The target is Golgi phosphoprotein 3 GPP34 from Microbacteriaceae.

Target sequence: MLASDSSSDVASQQTVPPLCEDVQLVLSLGGGQLQVGGMELAAAALVELVILRRVGSVPESGFMARKDVRKLTVISEEPVGVPALDAALTAVVAKGKPWNAFSSLRKIWRPVASATQDALIARGAIARSGPFGGLKSTLSIADERQYRAAVARLDSAWLRPESVTDVRSAAFVDLLRNAPPSFNRGAQRPHGVQNAPFIEREWYPSEIRDTLVGIFQAQRAAAGSGTGYEG

Starting minibinder: GKEELAALAKAIIKSVDRVGSDDRAKDLKNALYAILDDLKDGDPDAAEDIKVLQNAFVKGARKYLKDKGIKDPKLEAQIEEFKKIAEQ

The predicted pose of the binder on its target:
Amino acid sequence: MLASDSSSDVASQQTVPPLCEDVQLVLSLGGGQLQVGGMELAAAALVELVILRRVGSVPESGFMARKDVRKLTVISEEPVGVPALDAALTAVVAKGKPWNAFSSLRKIWRPVASATQDALIARGAIARSGPFGGLKSTLSIADERQYRAAVARLDSAWLRPESVTDVRSAAFVDLLRNAPPSFNRGAQRPHGVQNAPFIEREWYPSEIRDTLVGIFQAQRAAAGSGTGYEG
Amino acid sequence: GKEELAALAKAIIKSVDRVGSDDRAKDLKNALYAILDDLKDGDPDAAEDIKVLQNAFVKGARKYLKDKGIKDPKLEAQIEEFKKIAEQ
Repeated sequence: MLASDSSSDVASQQTVPPLCEDVQLVLSLGGGQLQVGGMELAAAALVELVILRRVGSVPESGFMARKDVRKLTVISEEPVGVPALDAALTAVVAKGKPWNAFSSLRKIWRPVASATQDALIARGAIARSGPFGGLKSTLSIADERQYRAAVARLDSAWLRPESVTDVRSAAFVDLLRNAPPSFNRGAQRPHGVQNAPFIEREWYPSEIRDTLVGIFQAQRAAAGSGTGYEG
Repeated sequence: GKEELAALAKAIIKSVDRVGSDDRAKDLKNALYAILDDLKDGDPDAAEDIKVLQNAFVKGARKYLKDKGIKDPKLEAQIEEFKKIAEQ
């Protein structure tokens, strides 16, 4: 058996799907259909770019800096090689200056969602039905094994957050436990708690938590007045 | 135009600070901060995004005042003015 399972698992987990793809897979409408994701996929992509050190998320600086406002900055323009992440990275690079993290979501969510779903279709994980480019497209699970793997990655961290050992798993749980209902309209959220405690571990950078908090606070304000993105 | 909207957003932030300091008030201010940042950045395609944020803010602010039982004529007038600009 694998004596260095954690070390071997880390090396094997380099093939773990992009976080936004796992988020899409776990969004359920019931009846075998998936919610077509949007802002939650974009948030996952941005957080993963922070994890991968392409993007920095810094607090506002200066006199009377606005608390909880996070600005995105470019650390590296080097492509990740993942279309959804590279679409987001390209947009941050093109901005050319520190960018309000919530404002960035509103700009990037469509290309991120499209690339995420295309990648899942290409690897046979999901199928899209309905008219080509039509208004009534639906997403469904096409490969139960891939779906169960995404759920298992979430559940292992979700059920025992104190046992979480890696940043991606912590971000996955924190994203889904704390996303406002408006991010995931109609989908069931495990627990559904708006202010669930974020995972706290020495190895889990506060930069990631603070990015999610800043995004969710702004989205809650927009969503609390109605649907935060329908505009 | 943009200068008028930015001035109104800043004034509304002050009014929100006057009426509340809870998490919902902070959320409302963060939406206004996003509008201000978009206005300052001046991206050519930001106008529709800003309009979406204005509409969301108006709905959230009115609900906040109603839920809290707050009667603040100045803030209510500012919210109405903000709504009228979004409808243009």

All structures and outcomes here are computed predictions, untested by experiment.

The first mutant carries D27G, D37N, D49V and K59H, with the starting binder as the reference. D27 forms a salt bridge with target R220, D37 with target R66 and K71, and D49 with target R106, while K59 has no stable partner. Computed binding goes down sharply, and no reliable bound arrangement emerges. Removing three acids that face basic residues is the likely cause, though their effects cannot be separated.

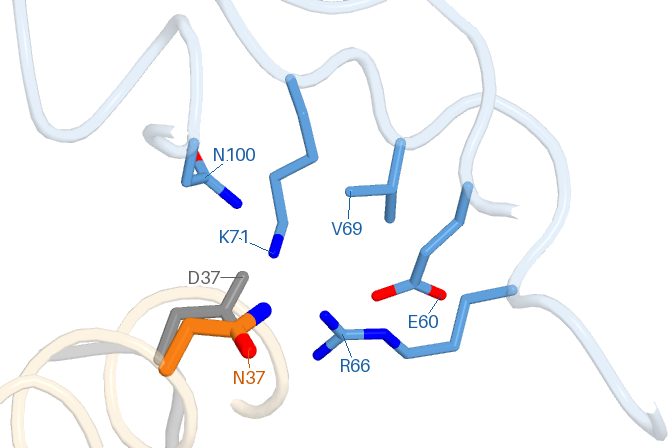
D37N overlaid on the reference pose near target E60, R66, K71 and N100, with the old side chain gray, the new one orange and target residues blue. Each close-up shows one of several predicted models, with close polar atoms joined by dashes; a bond that most other predictions lack is treated as absent in the text.

A56F enlarges a helix 3 alanine that rests against target A222. The mutant underperforms badly in silico and cannot be placed with confidence. A phenyl ring probably needs more room than this spot offers.

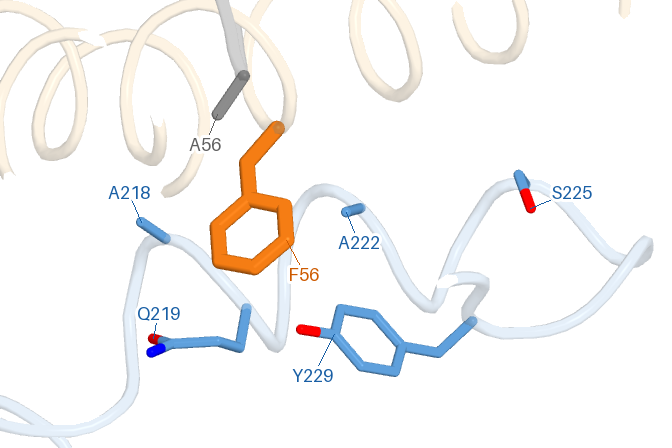
A56F beside target A218, A222 and S225.

A31P replaces a helix 2 alanine that only grazes target A221. Computed binding falls steeply, leaving the pose uncertain. Proline cannot donate a backbone hydrogen bond, so it may distort a helix that carries much of the interface.

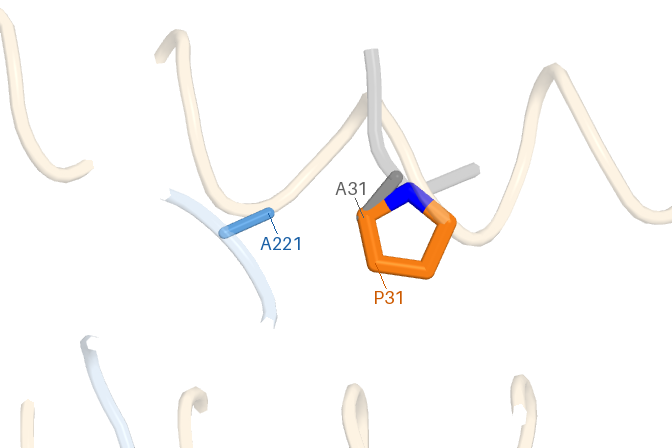
A31P next to target A221.

A34G, D43N, A56F and K63R come together. A34 lightly touches target N100, F102 and S103, D43 pairs with target K95, A56 meets target A222, and K63 makes no lasting contact. In silico, this mutant underperforms by a wide margin, with no dependable pose. A56F was damaging alone and could suffice to explain the loss.

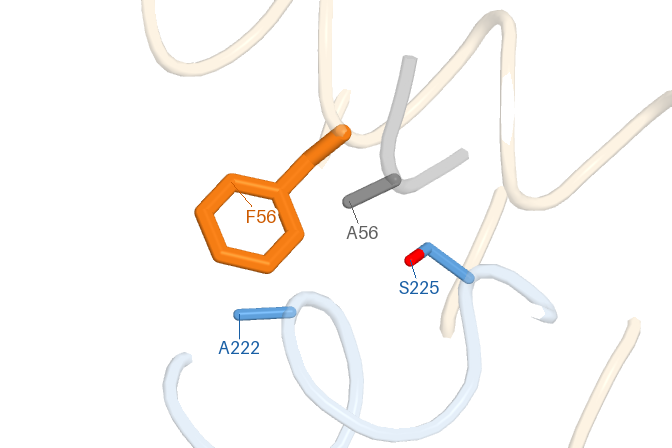
A56F with target A222 and S225.

D45E lengthens a helix 3 acid that pairs with target K107. Computed binding is essentially unchanged, and the reference keeps D45. The salt bridge survives a shift in pose, suggesting that either acid can reach this flexible lysine.

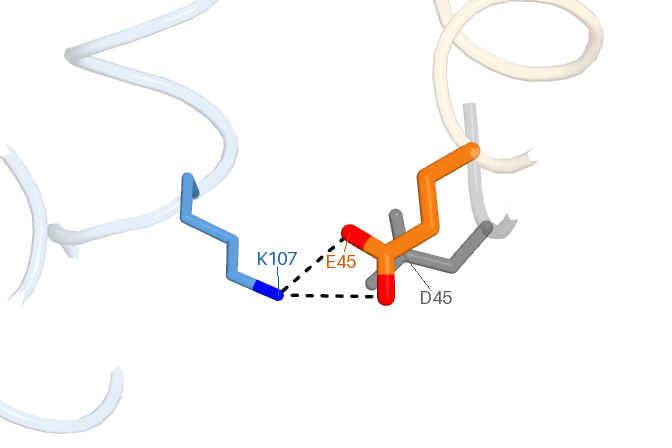
D45E facing target K107.

D27E makes the same exchange in helix 2, where the aspartate lies against target Q217 and A221 and pairs with target R220. Computed binding goes down, and the placement becomes unreliable. Since the charge is preserved, side chain length appears to matter here.

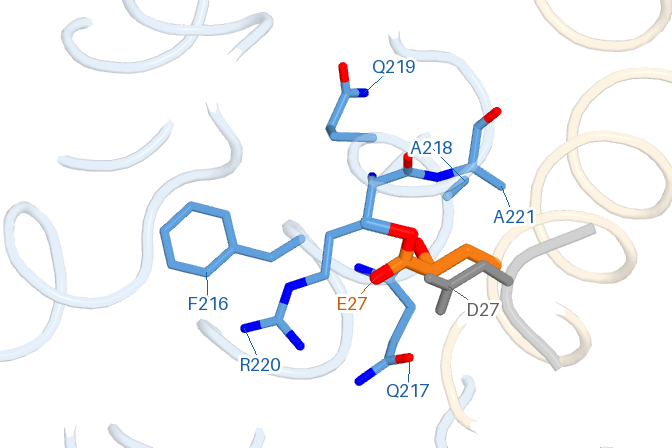
D27E near target Q217, R220 and A221.

Another mutant combines D27N, Y33E, V52D and L53M. D27 bridges to target R220, Y33 lies on target R66 and V69, and V52 and L53 both meet target R106, with L53 also reaching target F102. It underperforms heavily in silico and yields no trustworthy complex. Losing a salt bridge while putting charges at two packing positions is a plausible explanation.

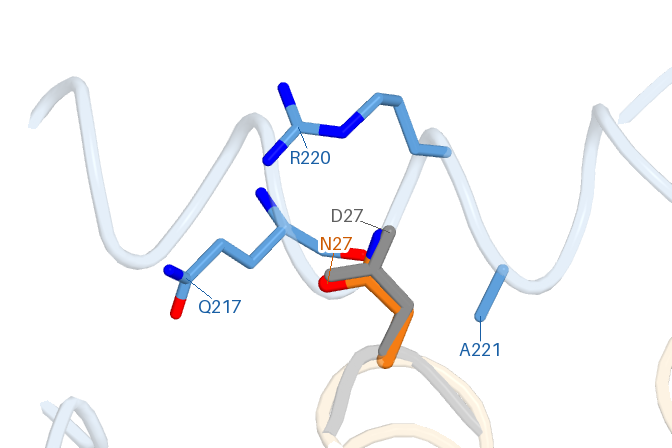
D27N overlaid on the reference pose beside target Q217, R220 and A221.

E76K reverses the charge of a helix 4 residue that has no regular contact with the target. Computed binding goes up strongly, and this mutant becomes the reference. K76 also stays off the target, but the pose shifts. Binder N30, A34 and I35 now pack against target V69, N100 and F102, respectively, while D37 loses its bridge to target R66. No direct contact explains the gain, which may reflect the binder's overall charge or the way its helices settle. Subsequent mutants inherit K76.

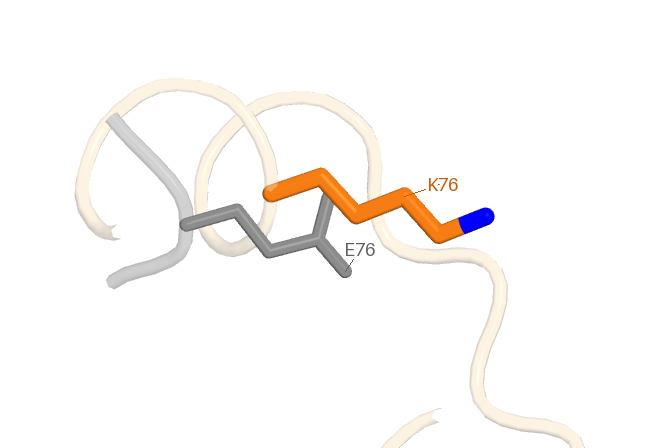
E76K with the old binder overlaid on the new pose and no target residue close enough to draw.

Next come A9S, L28I, A34F and D38L. A9 is away from the interface, L28 brushes target A221, A34 sits against target N100, and D38 now pairs with target K95 and K97. The mutant underperforms in silico. F34 reaches a broad patch that includes target V69, F102, A218 and A221, while L38 rests on target N100 without the salt bridges and I28 loses touch with the target. A hydrophobic side chain in the polar surroundings of position 38 may cancel any benefit from the ring, although L28I could also contribute.

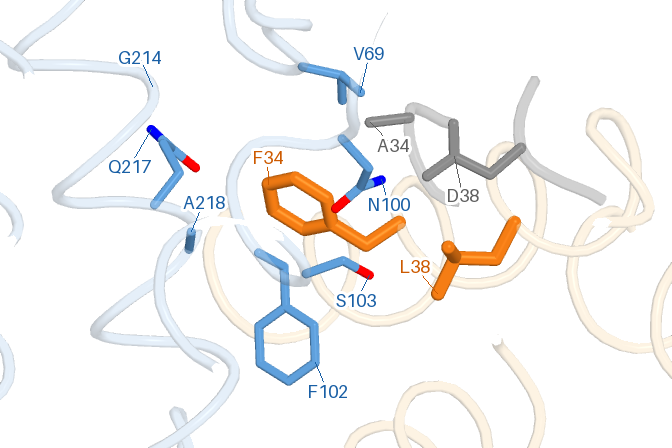
A34F and D38L near target V69, N100, F102 and S103, with the old binder overlaid on the new pose.

D37N, D38S, D49R and K59Q alter both interface helices. D37 lies near the like charge of target E60, D38 pairs with target K95 and K97, D49 engages target F102, S103 and R106, and K59 skims target G224. Computed binding drops a long way, and no convincing pose remains. Arginine at position 49 would be expected to repel target R106, and losing two more acids may compound that.

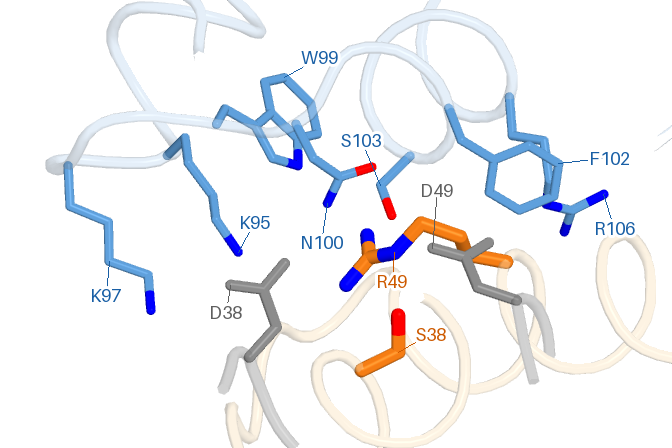
D49R and D38S overlaid on the reference pose among target K95, K97, S103 and R106.

E48D shortens a helix 3 acid that just reaches target R106. The result is a large fall in computed binding. D48 keeps only that marginal contact. Elsewhere, binder K26 loses its bridge to target D68 and I35 leaves target F102, although D37 and D38 gain polar contacts. Aspartate's lower preference for helices may play a part, but the local contacts do not explain so large an effect.

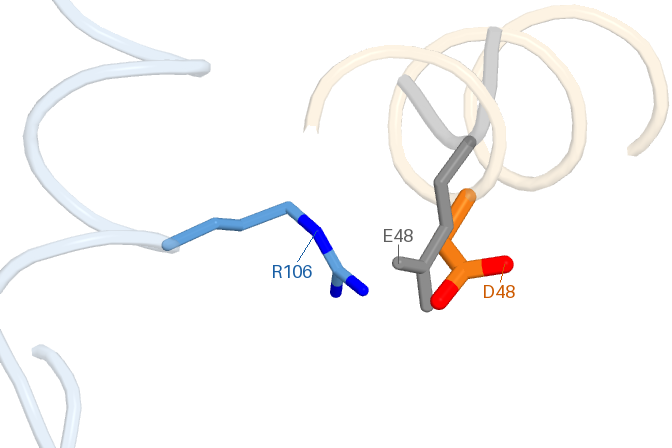
E48D beside target R106.

A46N changes a helix 3 alanine with no consistent target partner. This mutant greatly underperforms in silico. N46 grazes target K95, and the pose shifts, separating binder N30 from target V69 and binder A34 from target N100. Alanine may be supporting the binder's own helix packing.

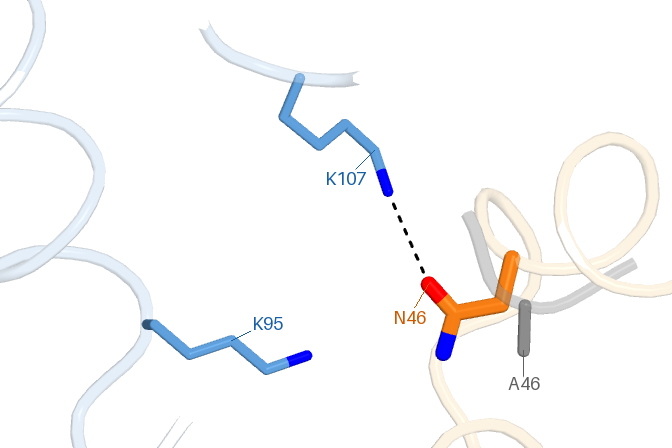
A46N near target K95 and K107.

D27Q, D41V, G60K and K63D are tested as a group. D27 and D41 form salt bridges with target R220 and K97, while G60 and K63 lightly contact target G224 and S225. Computed binding goes far down, and the complex is poorly defined. The lost charge pairs are likely contributors, as is crowding where lysine replaces glycine.

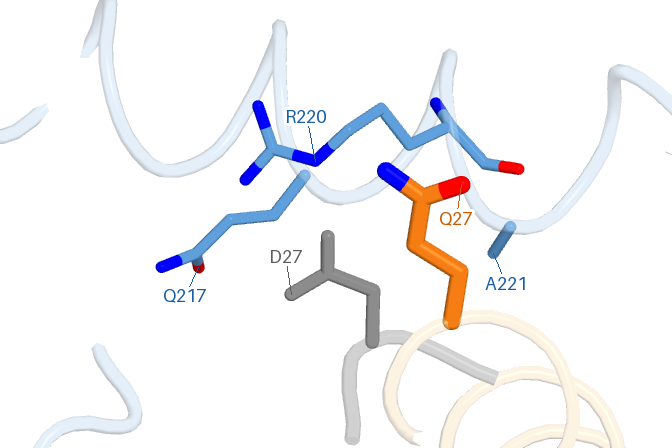
D27Q overlaid on the reference pose with target Q217, R220 and A221.

A34F, E48D, L53D and K59R make up the next mutant. A34 contacts target N100, L53 packs against target F102 and A221, and E48 and K59 brush target R106 and G224. It underperforms severely in silico, with no credible placement. L53D probably buries a charge against a hydrophobic surface, and E48D has already proved costly alone.

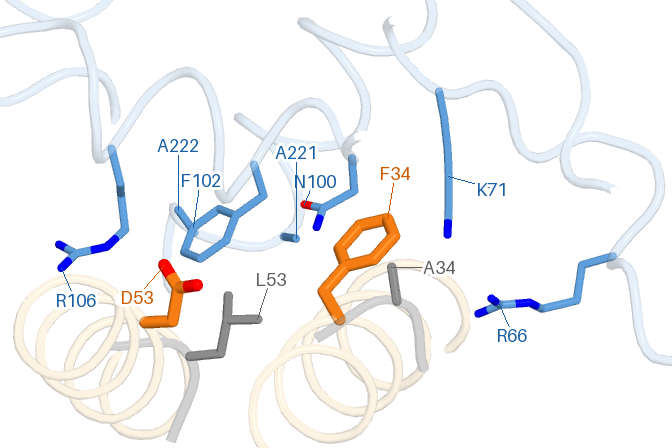
A34F and L53D overlaid on the reference pose near target N100, F102, R106 and A221.

R24N, L28A, D45R and E48L replace one salt bridge, between D45 and target K107, and several glancing contacts: R24 with target R220, G224 and S225, L28 with target A221, and E48 with target R106. Computed binding goes down markedly. The binder adopts a different pose, with R45 against target A218 and A221 and L48 just touching the latter. Repulsion between R45 and target K107 may help drive it from its former position.

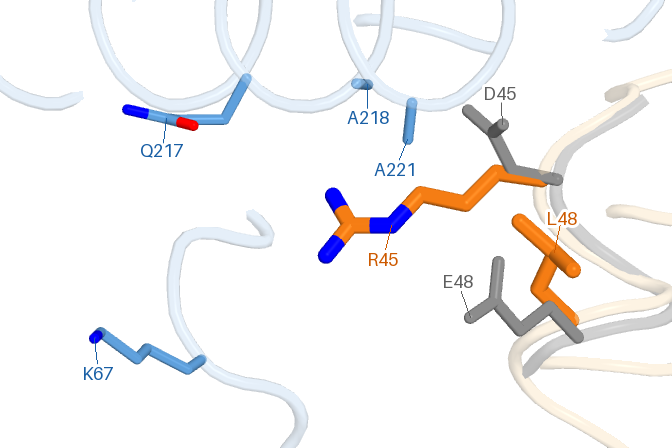
D45R and E48L near target Q217, A218 and A221, with the old binder overlaid on the new pose.

V52H swaps out a helix 3 valine nestled against target F102 and R106. In silico the mutant underperforms by a large margin, and its pose is unresolved. Histidine is bigger and more polar, and probably fits poorly where a compact hydrophobic group sat.

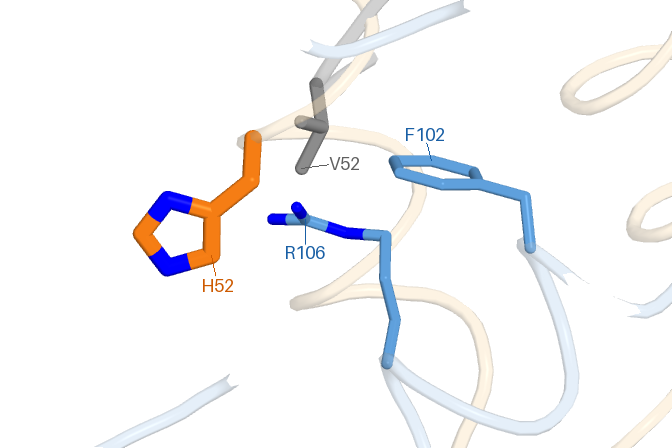
V52H beside target F102 and R106.

A9S, A34F, D38N and E48D are combined next. A9 has no stable target contact, A34 rests on target N100, D38 pairs with target K95 and K97, and E48 grazes target R106. Computed binding goes up, and all four mutations enter the reference. In a shifted pose, F34 packs against target V69, N100, F102, A218 and A221, N38 hydrogen bonds to target N100 and S103, and D48 forms a salt bridge with target R106. S9 remains off the interface.

A9S and A34F also appeared in the unsuccessful mutant with L28I and D38L, so the ring may pay off only alongside a polar residue at position 38. E48D, harmful alone, may be accommodated by the new pose. No single mutation can be given the credit.

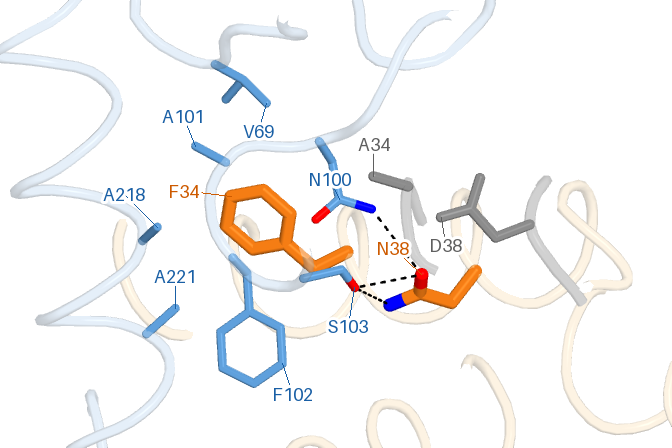
A34F and D38N among target V69, N100, F102, S103, A218 and A221.

The best design overall carries A9S, A34F, D38N, E48D and E76K. It far outperforms the starting binder in silico and has a confidently predicted interface.

Its sequence is: GKEELAALSKAIIKSVDRVGSDDRAKDLKNALYFILDNLKDGDPDAADDIKVLQNAFVKGARKYLKDKGIKDPKLKAQIEEFKKIAEQ

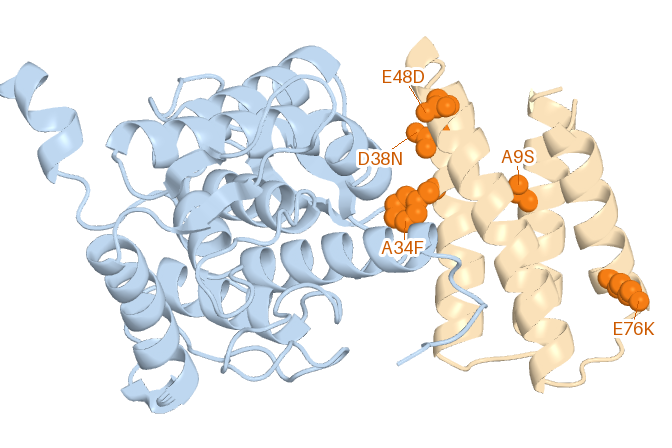
The whole final complex, with the target pale blue, the binder pale orange and side chains that differ from the start as orange spheres.

Against this target, the predictions favor a hydrophobic center ringed by acids, presented mainly by binder helices 2 and 3. At the center, binder F34, V52 and L53 gather around target F102, while Y33 covers target M64 and V69. Around them, binder D27 pairs with target R220, D37 with target K71, D41 and D43 with the target's K95 and K97 patch, D45 with target K107, and D48 and D49 with target R106. Position 27 does best with aspartate, whereas position 45 accepts either acid. Binder N30 and N38 add hydrogen bonds to target Q217, N100 and S103, and binder K26 meets the acidic target D68.

The predictions also favor alanine at binder positions 31, 46 and 56, and lysine at 76 despite its distance from the target. They disfavor proline at 31, a bulky ring at 56 and histidine at 52. Combined mutants further suggest avoiding charges in the hydrophobic center and the loss or reversal of acids that face the target's basic residues, unless new polar contacts take their place.